# Variants of an antibody Fv against an Acinetobacter Xre-like antitoxin protein

The starting design was an antibody Fv modelled against an antitoxin Xre-like helix-turn-helix domain-containing protein from Acinetobacter, possibly one domain of the full protein.

Target sequence: MNTSSEQTLNNKTILAKAFFNASEQLNLSQTQLAVILGISEPAINKLRSECQIDPLSQQGERALSVIRLFKSLYDLSGGDRDWIQQFLKTKNQVTRGIPLKQIETAHGLVTVLQFVESSIQR

Starting design: VH: QVQLVQSGAEVKKPGASVKVSCKASGYNITIYNMNWMRQAPGQGLEWMGWIYDPLSLTTYADKFQGRVTFTLDTSISTAYMELSRLRSDDTAVYYCARNSDPLFPEIAYWGQGTLVTVSS VL: DVVMTQSPLSLPVTLGQPASISCRSSQSDDDSDANIDLHWYLQKPGQSPQLLIYLISNRFSGVPDRFSGSGSGTDFTLKISRVEAEDVGVYYCMQQDIDSDTFGQGTKLEIK

Co-folded model of the target and the binder:
């Protein structure tokens, strides 16, 4: 059984693994990850090497949003990476921008998420 | 299979309004853009705008702003385009069309068209 | 506002021969990270338009491989490697922007 302290470390590791996997699947560069999380590129390297992201931090909240975006796009596309890249790179008249650029801000990430989730059938 | 079936031809006098219906089948109209285009006799295609119901968004081309209204009735899977203060140069075939995919903008599936004739 | 200029406006072609249609946009999309939303449509006589090519070069489902699209910047081309009788109609390019869609004026393809 994991102690409370071990579950906290496991949760930080789970978040980090999920975030970097989502980032790779979305084909996000090191520079883009830094902008999205609002931290420096050396700090991204540190998060990657330590494999720890605190879910209660600002970086953690943004990381969760990226994971949620990826999961939604994955489900809608059936895992088609080219489809996901076309979405991210194609001007979107509903979100009023290029999704790949929009997700670089907290507001833009929420806007893109809201649109993607509104397109999921209930 | 996706199908868009539009209402029948209309003859109107200048100054009147017209409301064209577009009944959708084979998909959920609440998760796609519904576009409207028109084509005057012997002329090219002209985009009029779109409606996106989930976020209560509409966009009207500048030329039609103030004269056109797009609505949806989701209970009968039908989109509507209403054009007011009709003029003779509004004589055209009007099309509804859906984008290829919920997240992509390219217009792929078109209705059969509705001829609206404006004459005195 | 974007203006899409097609050339030629009338294109008589011998059956089985290649055809090429040009489309030029009045505005350049300078963002190298973004796709150019340039699409091609065919309107056969008495029919609604149908999507042929999206995002410059991708064939829509069911479109024969004799149709291809290319281009960059402001200059785009639709090619038909061997024209068939069913290809008769008016071809439109269309560019989508954030707040508007703009069609070219059309190219009427006819068999000689």
């Amino acid at each position: 059984m994991n102690t409370s302290s071990e579950q906290t470390l496991n949760n930080k590791t789970i978040l980090a693994k999920a975030f970097f996997n989502a980032s790779e699947q979305l084909n996000l560069s090191q520079t883009q990850l830094a902008v999205i999380l609002g931290i420096s590129e050396p700090a991204i390297n540190k998060l990657r090497s330590e494999c720890q992201i605190d879910p209660l931090s600002q970086q953690g909240e943004r990381a969760l949003s990226v994971i949620r975006l990826f999961k939604s796009l994955y489900d809608l596309s059936g895992g088609d990476r080219d489809w996901i890249q076309q979405f991210l790179k194609t001007k979107n008249q509903v979100t009023r921008g290029i999704p790949l650029k929009q997700i670089e801000t907290a507001h833009g990430l929420v806007t893109v998420l809201q649109f993607v989730e509104s397109s999921i059938q209930r | 299979q996706v199908q868009l079936v539009q209402s029948g031809a209309e003859v109107k006098k200048p100054g009147a309004s017209v409301k064209v219906s577009c009944k959708a089948s084979g998909y959920n109209i609440t998760i796609y853009n519904m576009n409207w285009m028109r084509q005057a006799p012997g002329q090219g295609l002209e985009w009029m705008g779109w409606i996106y119901d989930p976020l209560s968004l509409t966009t009207y081309a500048d030329k039609f702003q103030g004269r056109v209204t797009f609505t949806l009735d989701t209970s009968i899977s039908t989109a509507y385009m209403e054009l007011s203060r009709l003029r003779s140069d509004d004589t055209a075939v009007y099309y509804c069309a859906r984008n290829s995919d919920p997240l992509f903008p390219e217009i792929a599936y078109w209705g059969q068209g509705t001829l609206v004739t404006v004459s005195s | 506002d974007v203006v899409m200029t097609q050339s030629p406006l009338s294109l008589p072609v011998t059956l089985g021969q290649p055809a090429s249609i040009s489309c030029r946009s009045s505005q350049s999309d300078d963002d190298s990270d973004a796709n150019i939303d340039l699409h091609w449509y065919l309107q056969k006589p008495g029919q609604s338009p149908q999507l042929l090519i999206y995002l410059i070069s991708n064939r829509f489902s069911g479109v024969p491989d004799r149709f291809s699209g290319s281009g960059s910047g402001t200059d785009f081309t639709l090619k038909i490697s061997r024209v068939e009788a069913e290809d008769v109609g008016v071809y439109y390019c269309m560019q989508q922007d954030i707040d508007s869609d703009t069609f070219g004026q059309g190219t009427k393809l006819e068999i000689k």

Binder residues are marked HC (heavy chain) or LC (light chain) and numbered sequentially along each chain; unmarked residues are the target's. All structures and outcomes came from computed predictions, and none was measured.

HC Leu103, in CDR-H3, lay against a hydrophobic helical patch of Leu76, Trp83, Phe87, Phe115 and Val116, with HC Phe104 alongside. In CDR-H2, HC Trp50 met Gln93 and Val94, while HC Tyr52 reached from Val94 to the helix bearing Ser118 and Ser119. The light chain mainly followed the stretch from Lys89 to Lys101, much of it loop.

## Step 1: LC D37T

LC D37T, in CDR-L1, improved predicted binding and was carried forward. Both aspartate and threonine only grazed Thr90 and Lys91, so direct contacts did not explain the gain. Removing a charge that was partly shielded from water may have helped.

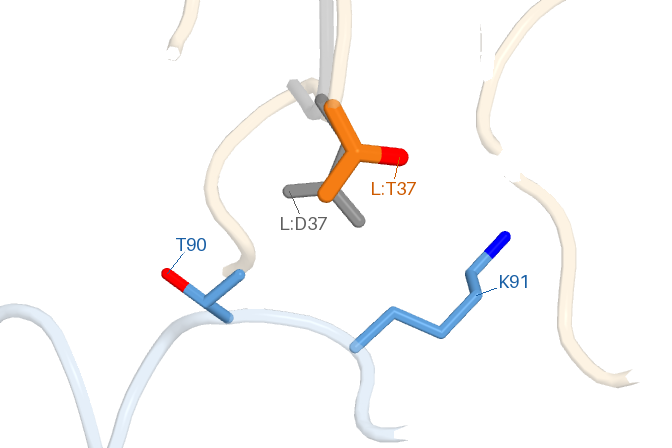
LC D37T near Thr90 and Lys91, with the old side chain in gray, the new one in orange and target residues in blue. Throughout, dashed lines are the polar contacts of just the one model drawn; some don't hold up in repeat predictions, and the text doesn't count them.

## Step 2: LC D97Q

LC D97Q, in CDR-L3, scored level with the parent and was not kept. A salt bridge to Lys91 became a hydrogen bond, the backbone bond to Gln93 persisted, and LC Gln96 gained a backbone hydrogen bond to Lys91. Neutral polar contacts apparently made up for the lost ion pair.

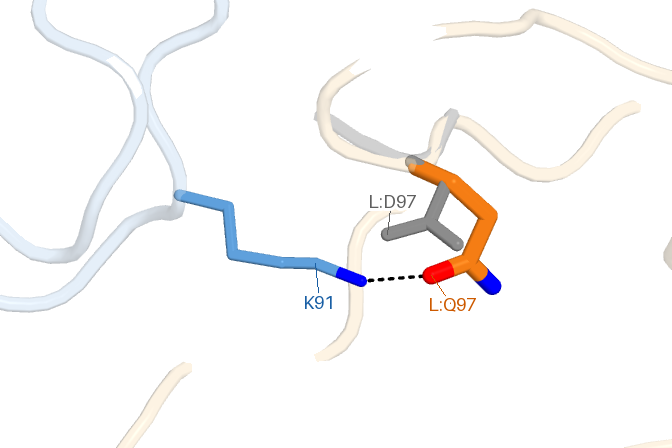
LC D97Q beside Lys91.

## Step 3: HC N28H

With HC N28H, in CDR-H1, predicted binding was unchanged, and the parent stood. Histidine rested against Gln121, which asparagine had only brushed, and LC Asp31 gained a salt bridge to Lys101. These additional contacts brought no evident benefit.

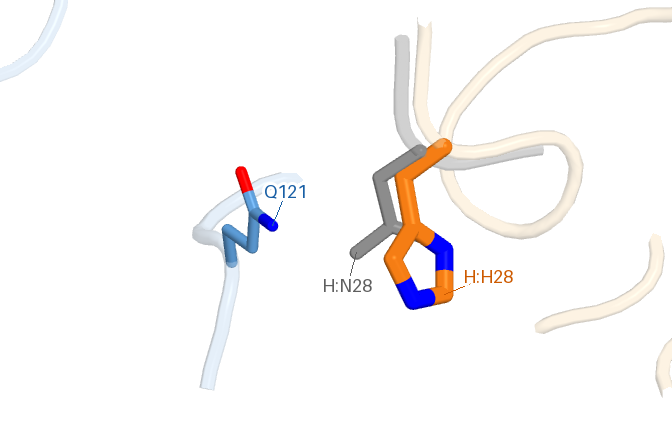
HC N28H beside Gln121.

## Step 4: HC Y52W

HC Y52W was predicted to diminish binding and was discarded. Tyrosine had packed against Val94 and Phe115 while hydrogen bonding to Ser118 and Ser119. Tryptophan kept the packing and touched Ser118 but made neither bond, and HC Leu55 lost contact with Ser118. The missing hydroxyl and the bulkier ring probably both contributed.

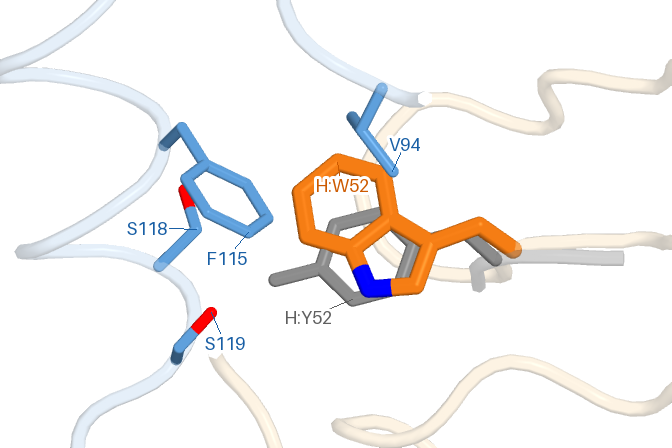
HC Y52W among Val94, Phe115, Ser118 and Ser119.

## Step 5: HC P54A

HC P54A, in CDR-H2, scored above the parent and joined LC D37T in the design. Proline had pressed against Ser118, whereas alanine hardly reached it, and HC Tyr52 lost its hydrogen bond to Ser119. The contacts therefore did not account for the result. Lifting proline's backbone constraint may have let the loop settle with less strain.

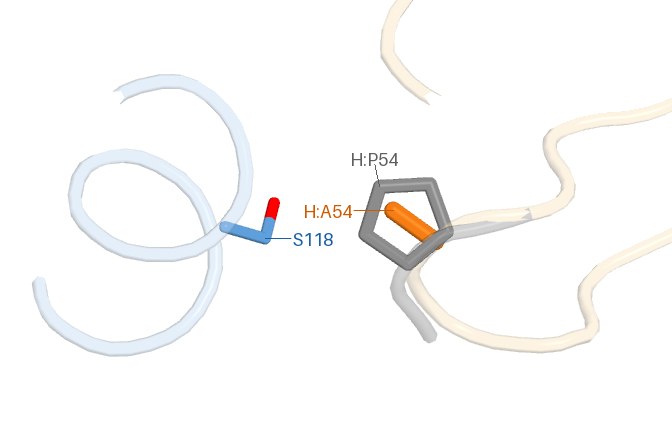
HC P54A next to Ser118.

## Step 6: HC D101S

HC D101S, in CDR-H3, left predicted binding unchanged, so the parent was retained. Aspartate had leaned on Trp83, while serine had no stable target contact. Nearby, HC Leu103 gained a backbone hydrogen bond to Asn92. The loss and gain may have cancelled, or both may have been minor.

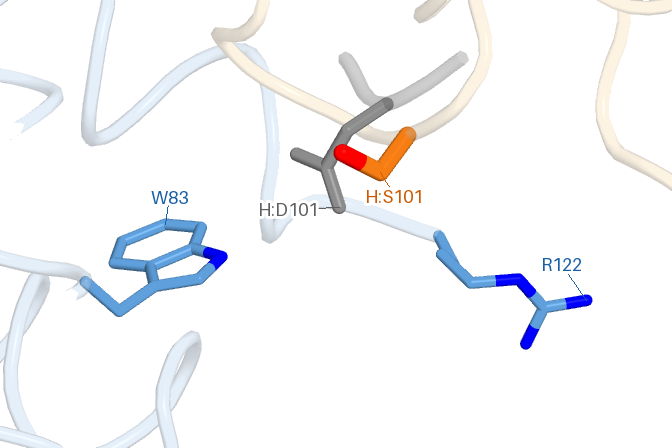
HC D101S with Trp83 and Arg122.

## Step 7: LC D33A

LC D33A, in CDR-L1, scored about the same as the parent and was set aside. The aspartate had formed a salt bridge with Lys101 in the starting design, but in this parent it merely skimmed Lys89, as did alanine. There was seemingly little to lose by shortening it.

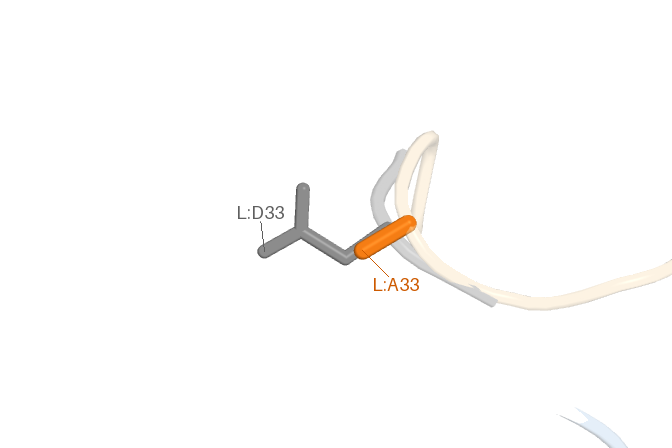
LC D33A, with no target residue near enough to be drawn.

## Step 8: LC I98T

Predicted binding did not shift with LC I98T, in CDR-L3, and the mutation was dropped. Threonine preserved isoleucine's packing against Lys91, Arg96 and Gly97, and the backbone bond from HC Leu103 to Asn92 appeared again. This polar stretch of loop seemed to accept either beta-branched side chain.

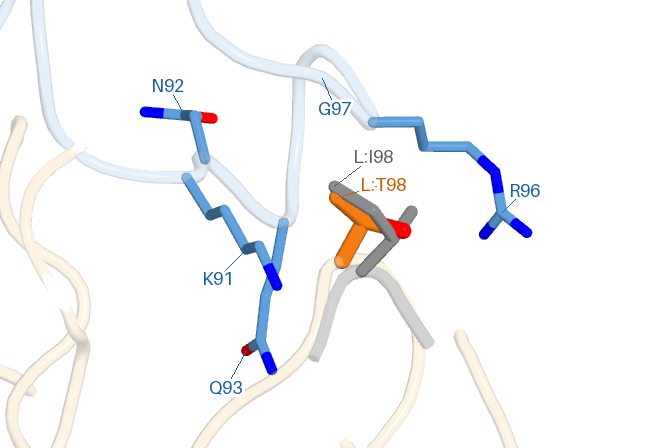
LC I98T with Lys91, Asn92, Gln93, Arg96 and Gly97.

## Step 9: HC Y52W

HC Y52W, now made in the parent carrying HC P54A, scored far below it and was rejected. Tryptophan still lay against Val94 and Phe115, but the hydrogen bond to Ser118 disappeared. HC Ile31 also lost contact with Ser119, and HC Leu55 with Phe115. A new salt bridge between LC Asp99 and Arg96 did not compensate. The losses in both backgrounds suggested that the indole disturbed its neighbours' fit along this helix.

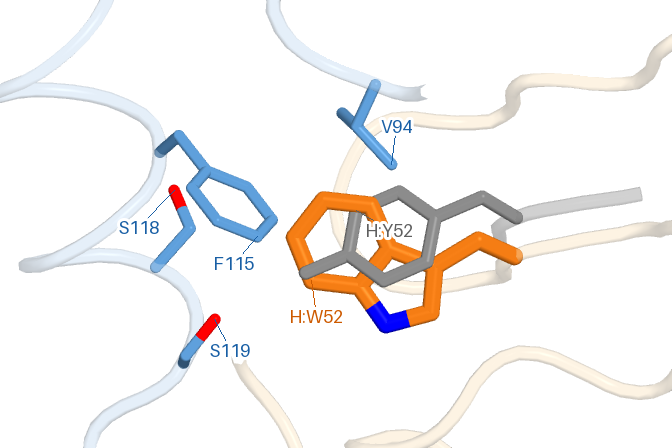
HC Y52W with Val94, Phe115, Ser118 and Ser119.

## Step 10: HC D101S and HC P105D

Together, HC D101S and HC P105D were predicted to boost binding, and both CDR-H3 mutations were carried forward. HC Ser101 kept only a glancing contact with Trp83. Where proline had rested on Thr90, HC Asp105 packed against Asn92 and Gln93 and hydrogen bonded to the Gln93 backbone. HC Leu103 gained its backbone bond to Asn92, and HC Tyr52 recovered its bond to Ser119.

A carboxylate is well suited to accepting a hydrogen bond from an exposed backbone amide in a loop. Since HC D101S alone had been neutral in the same parent, the gain probably depended on HC P105D, although that mutation was never tested without the serine.

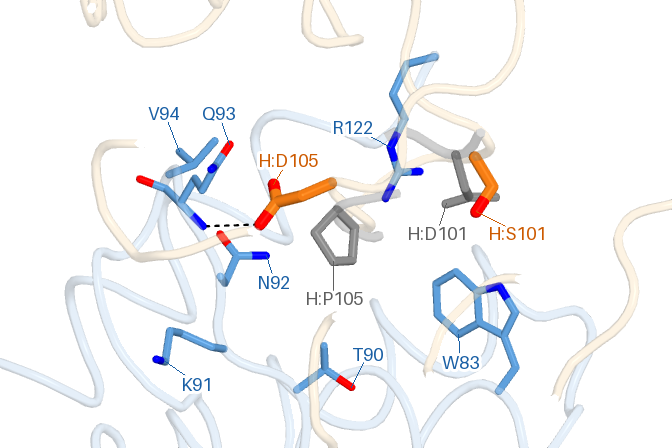
HC P105D and HC D101S with Trp83, the loop from Thr90 to Val94, and Arg122.

## Step 11: LC D101N

LC D101N, in CDR-L3, scored on a par with the new parent and was not adopted. Asparagine hydrogen bonded to Gln93 just as aspartate had, suggesting that this contact did not require a charge.

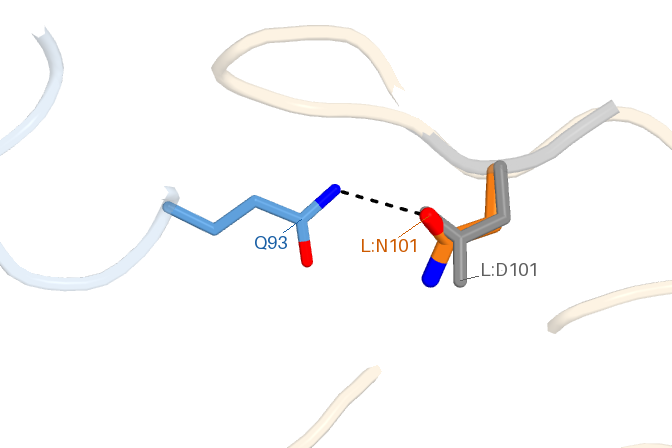
LC D101N beside Gln93.

## Step 12: LC D31S

After LC D31S, in CDR-L1, predicted binding was unchanged, and the aspartate stayed. Its packing against Ile98 dwindled to a marginal touch with the shorter serine. That pairing of acidic and hydrophobic residues had probably contributed little.

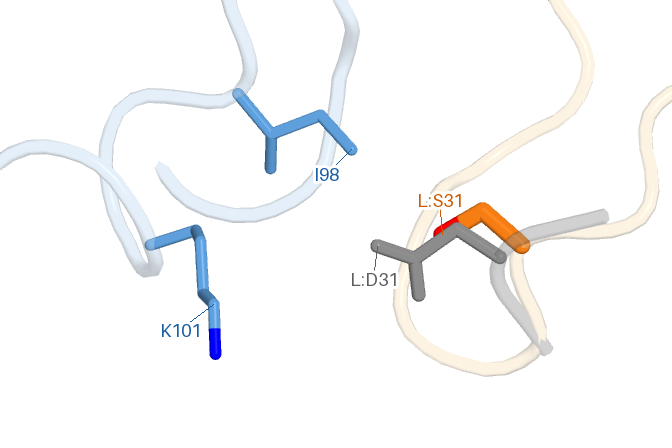
LC D31S near Ile98 and Lys101.

## Step 13: LC N35I

LC N35I, also in CDR-L1, scored neither above nor below the parent and was not retained. Asparagine had packed against Lys89 and Thr90 and hydrogen bonded to the latter. Isoleucine gave up Thr90 and lay against Gln86 and Lys89, while the backbone-to-backbone bond with Lys89 survived. The new packing may have offset the lost polar contact, or that contact may have mattered little.

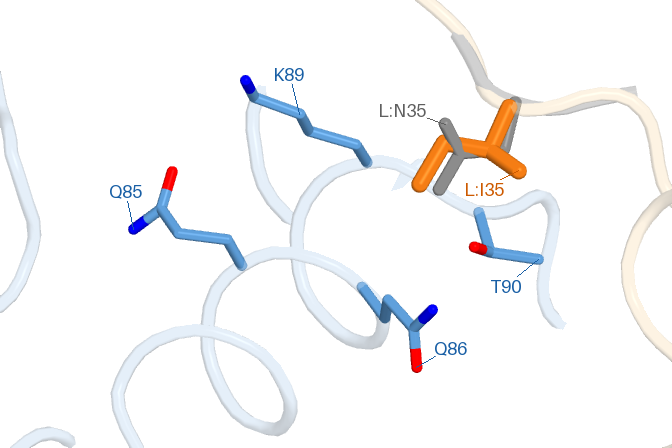
LC N35I with Gln85, Gln86, Lys89 and Thr90.

## Step 14: LC N35E and LC D97L

Combining LC N35E with LC D97L left predicted binding about where it was, and neither was kept. Glutamate made no lasting target contact, losing even the backbone bond to Lys89. Leucine forfeited the Lys91 salt bridge but retained the backbone bond to Gln93. A new salt bridge from LC Asp99 to Arg96 may have compensated, although the effects of the two mutations could not be separated.

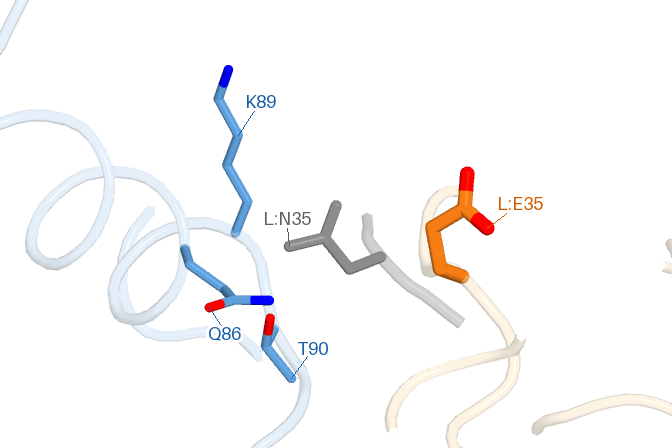
LC N35E with Gln86, Lys89 and Thr90.

## Step 15: LC N35Q

LC N35Q scored much like the parent, which remained in place. The longer amide kept the backbone bond to Lys89 and the packing against Thr90, but lost the packing against Lys89 and the hydrogen bond to Thr90. Along with the other substitutions here, this implied that the Thr90 bond was dispensable.

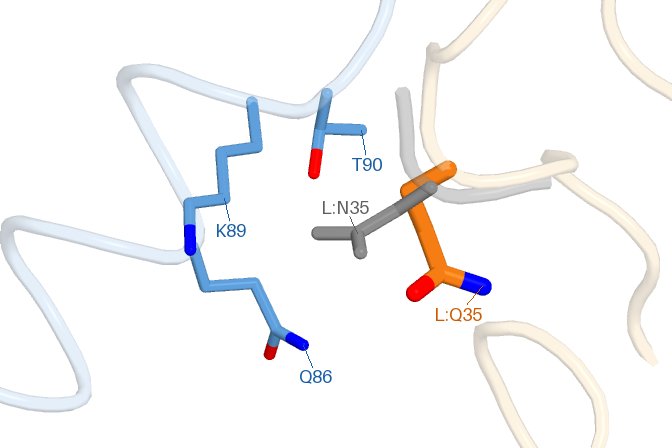
LC N35Q with Gln86, Lys89 and Thr90.

## The final design and what the predictions favored

The best design in the series carried LC D37T, HC P54A, HC D101S and HC P105D. It scored far above the starting design, and its interface was predicted with confidence.

Final design: VH: QVQLVQSGAEVKKPGASVKVSCKASGYNITIYNMNWMRQAPGQGLEWMGWIYDALSLTTYADKFQGRVTFTLDTSISTAYMELSRLRSDDTAVYYCARNSSPLFDEIAYWGQGTLVTVSS VL: DVVMTQSPLSLPVTLGQPASISCRSSQSDDDSDANITLHWYLQKPGQSPQLLIYLISNRFSGVPDRFSGSGSGTDFTLKISRVEAEDVGVYYCMQQDIDSDTFGQGTKLEIK

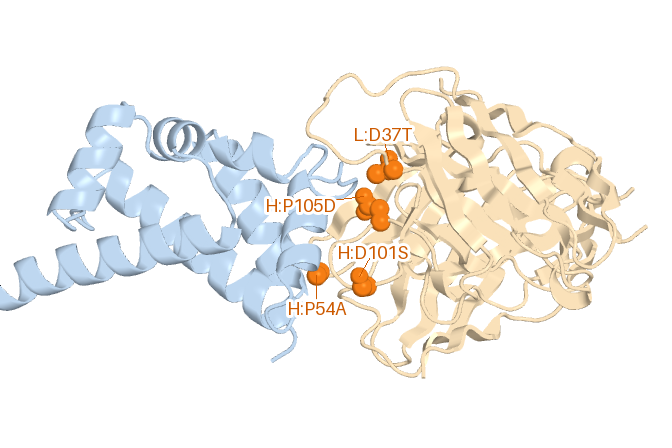
The whole final complex, with the target in pale blue, the binder in pale orange and side chains that differ from the start as orange spheres.

The predictions favored a hydrophobic centre bordered by hydrogen bonds. HC Leu103 and HC Phe104 covered the patch around Trp83 and Phe87, and HC Trp50 engaged Gln93 and Val94. None was mutated, so the case for large nonpolar or aromatic residues there rested on contacts alone. At HC 52 the preference was for tyrosine, whose ring met Val94 and Phe115 and whose hydroxyl could reach the nearby serines.

Around this centre, the predictions favored aspartate at HC 105, bonded to the Gln93 backbone and accompanied by serine at HC 101. They also preferred alanine to proline at HC 54 and threonine to aspartate at LC 37. HC 28 and LC 31, 33, 35, 97, 98 and 101 tolerated the substitutions tried, and variants that gained or lost light-chain salt bridges showed no advantage. The change to avoid was tryptophan at HC 52, which gave up hydrogen bonding to the helix bearing Ser118 and reduced predicted binding in both backgrounds.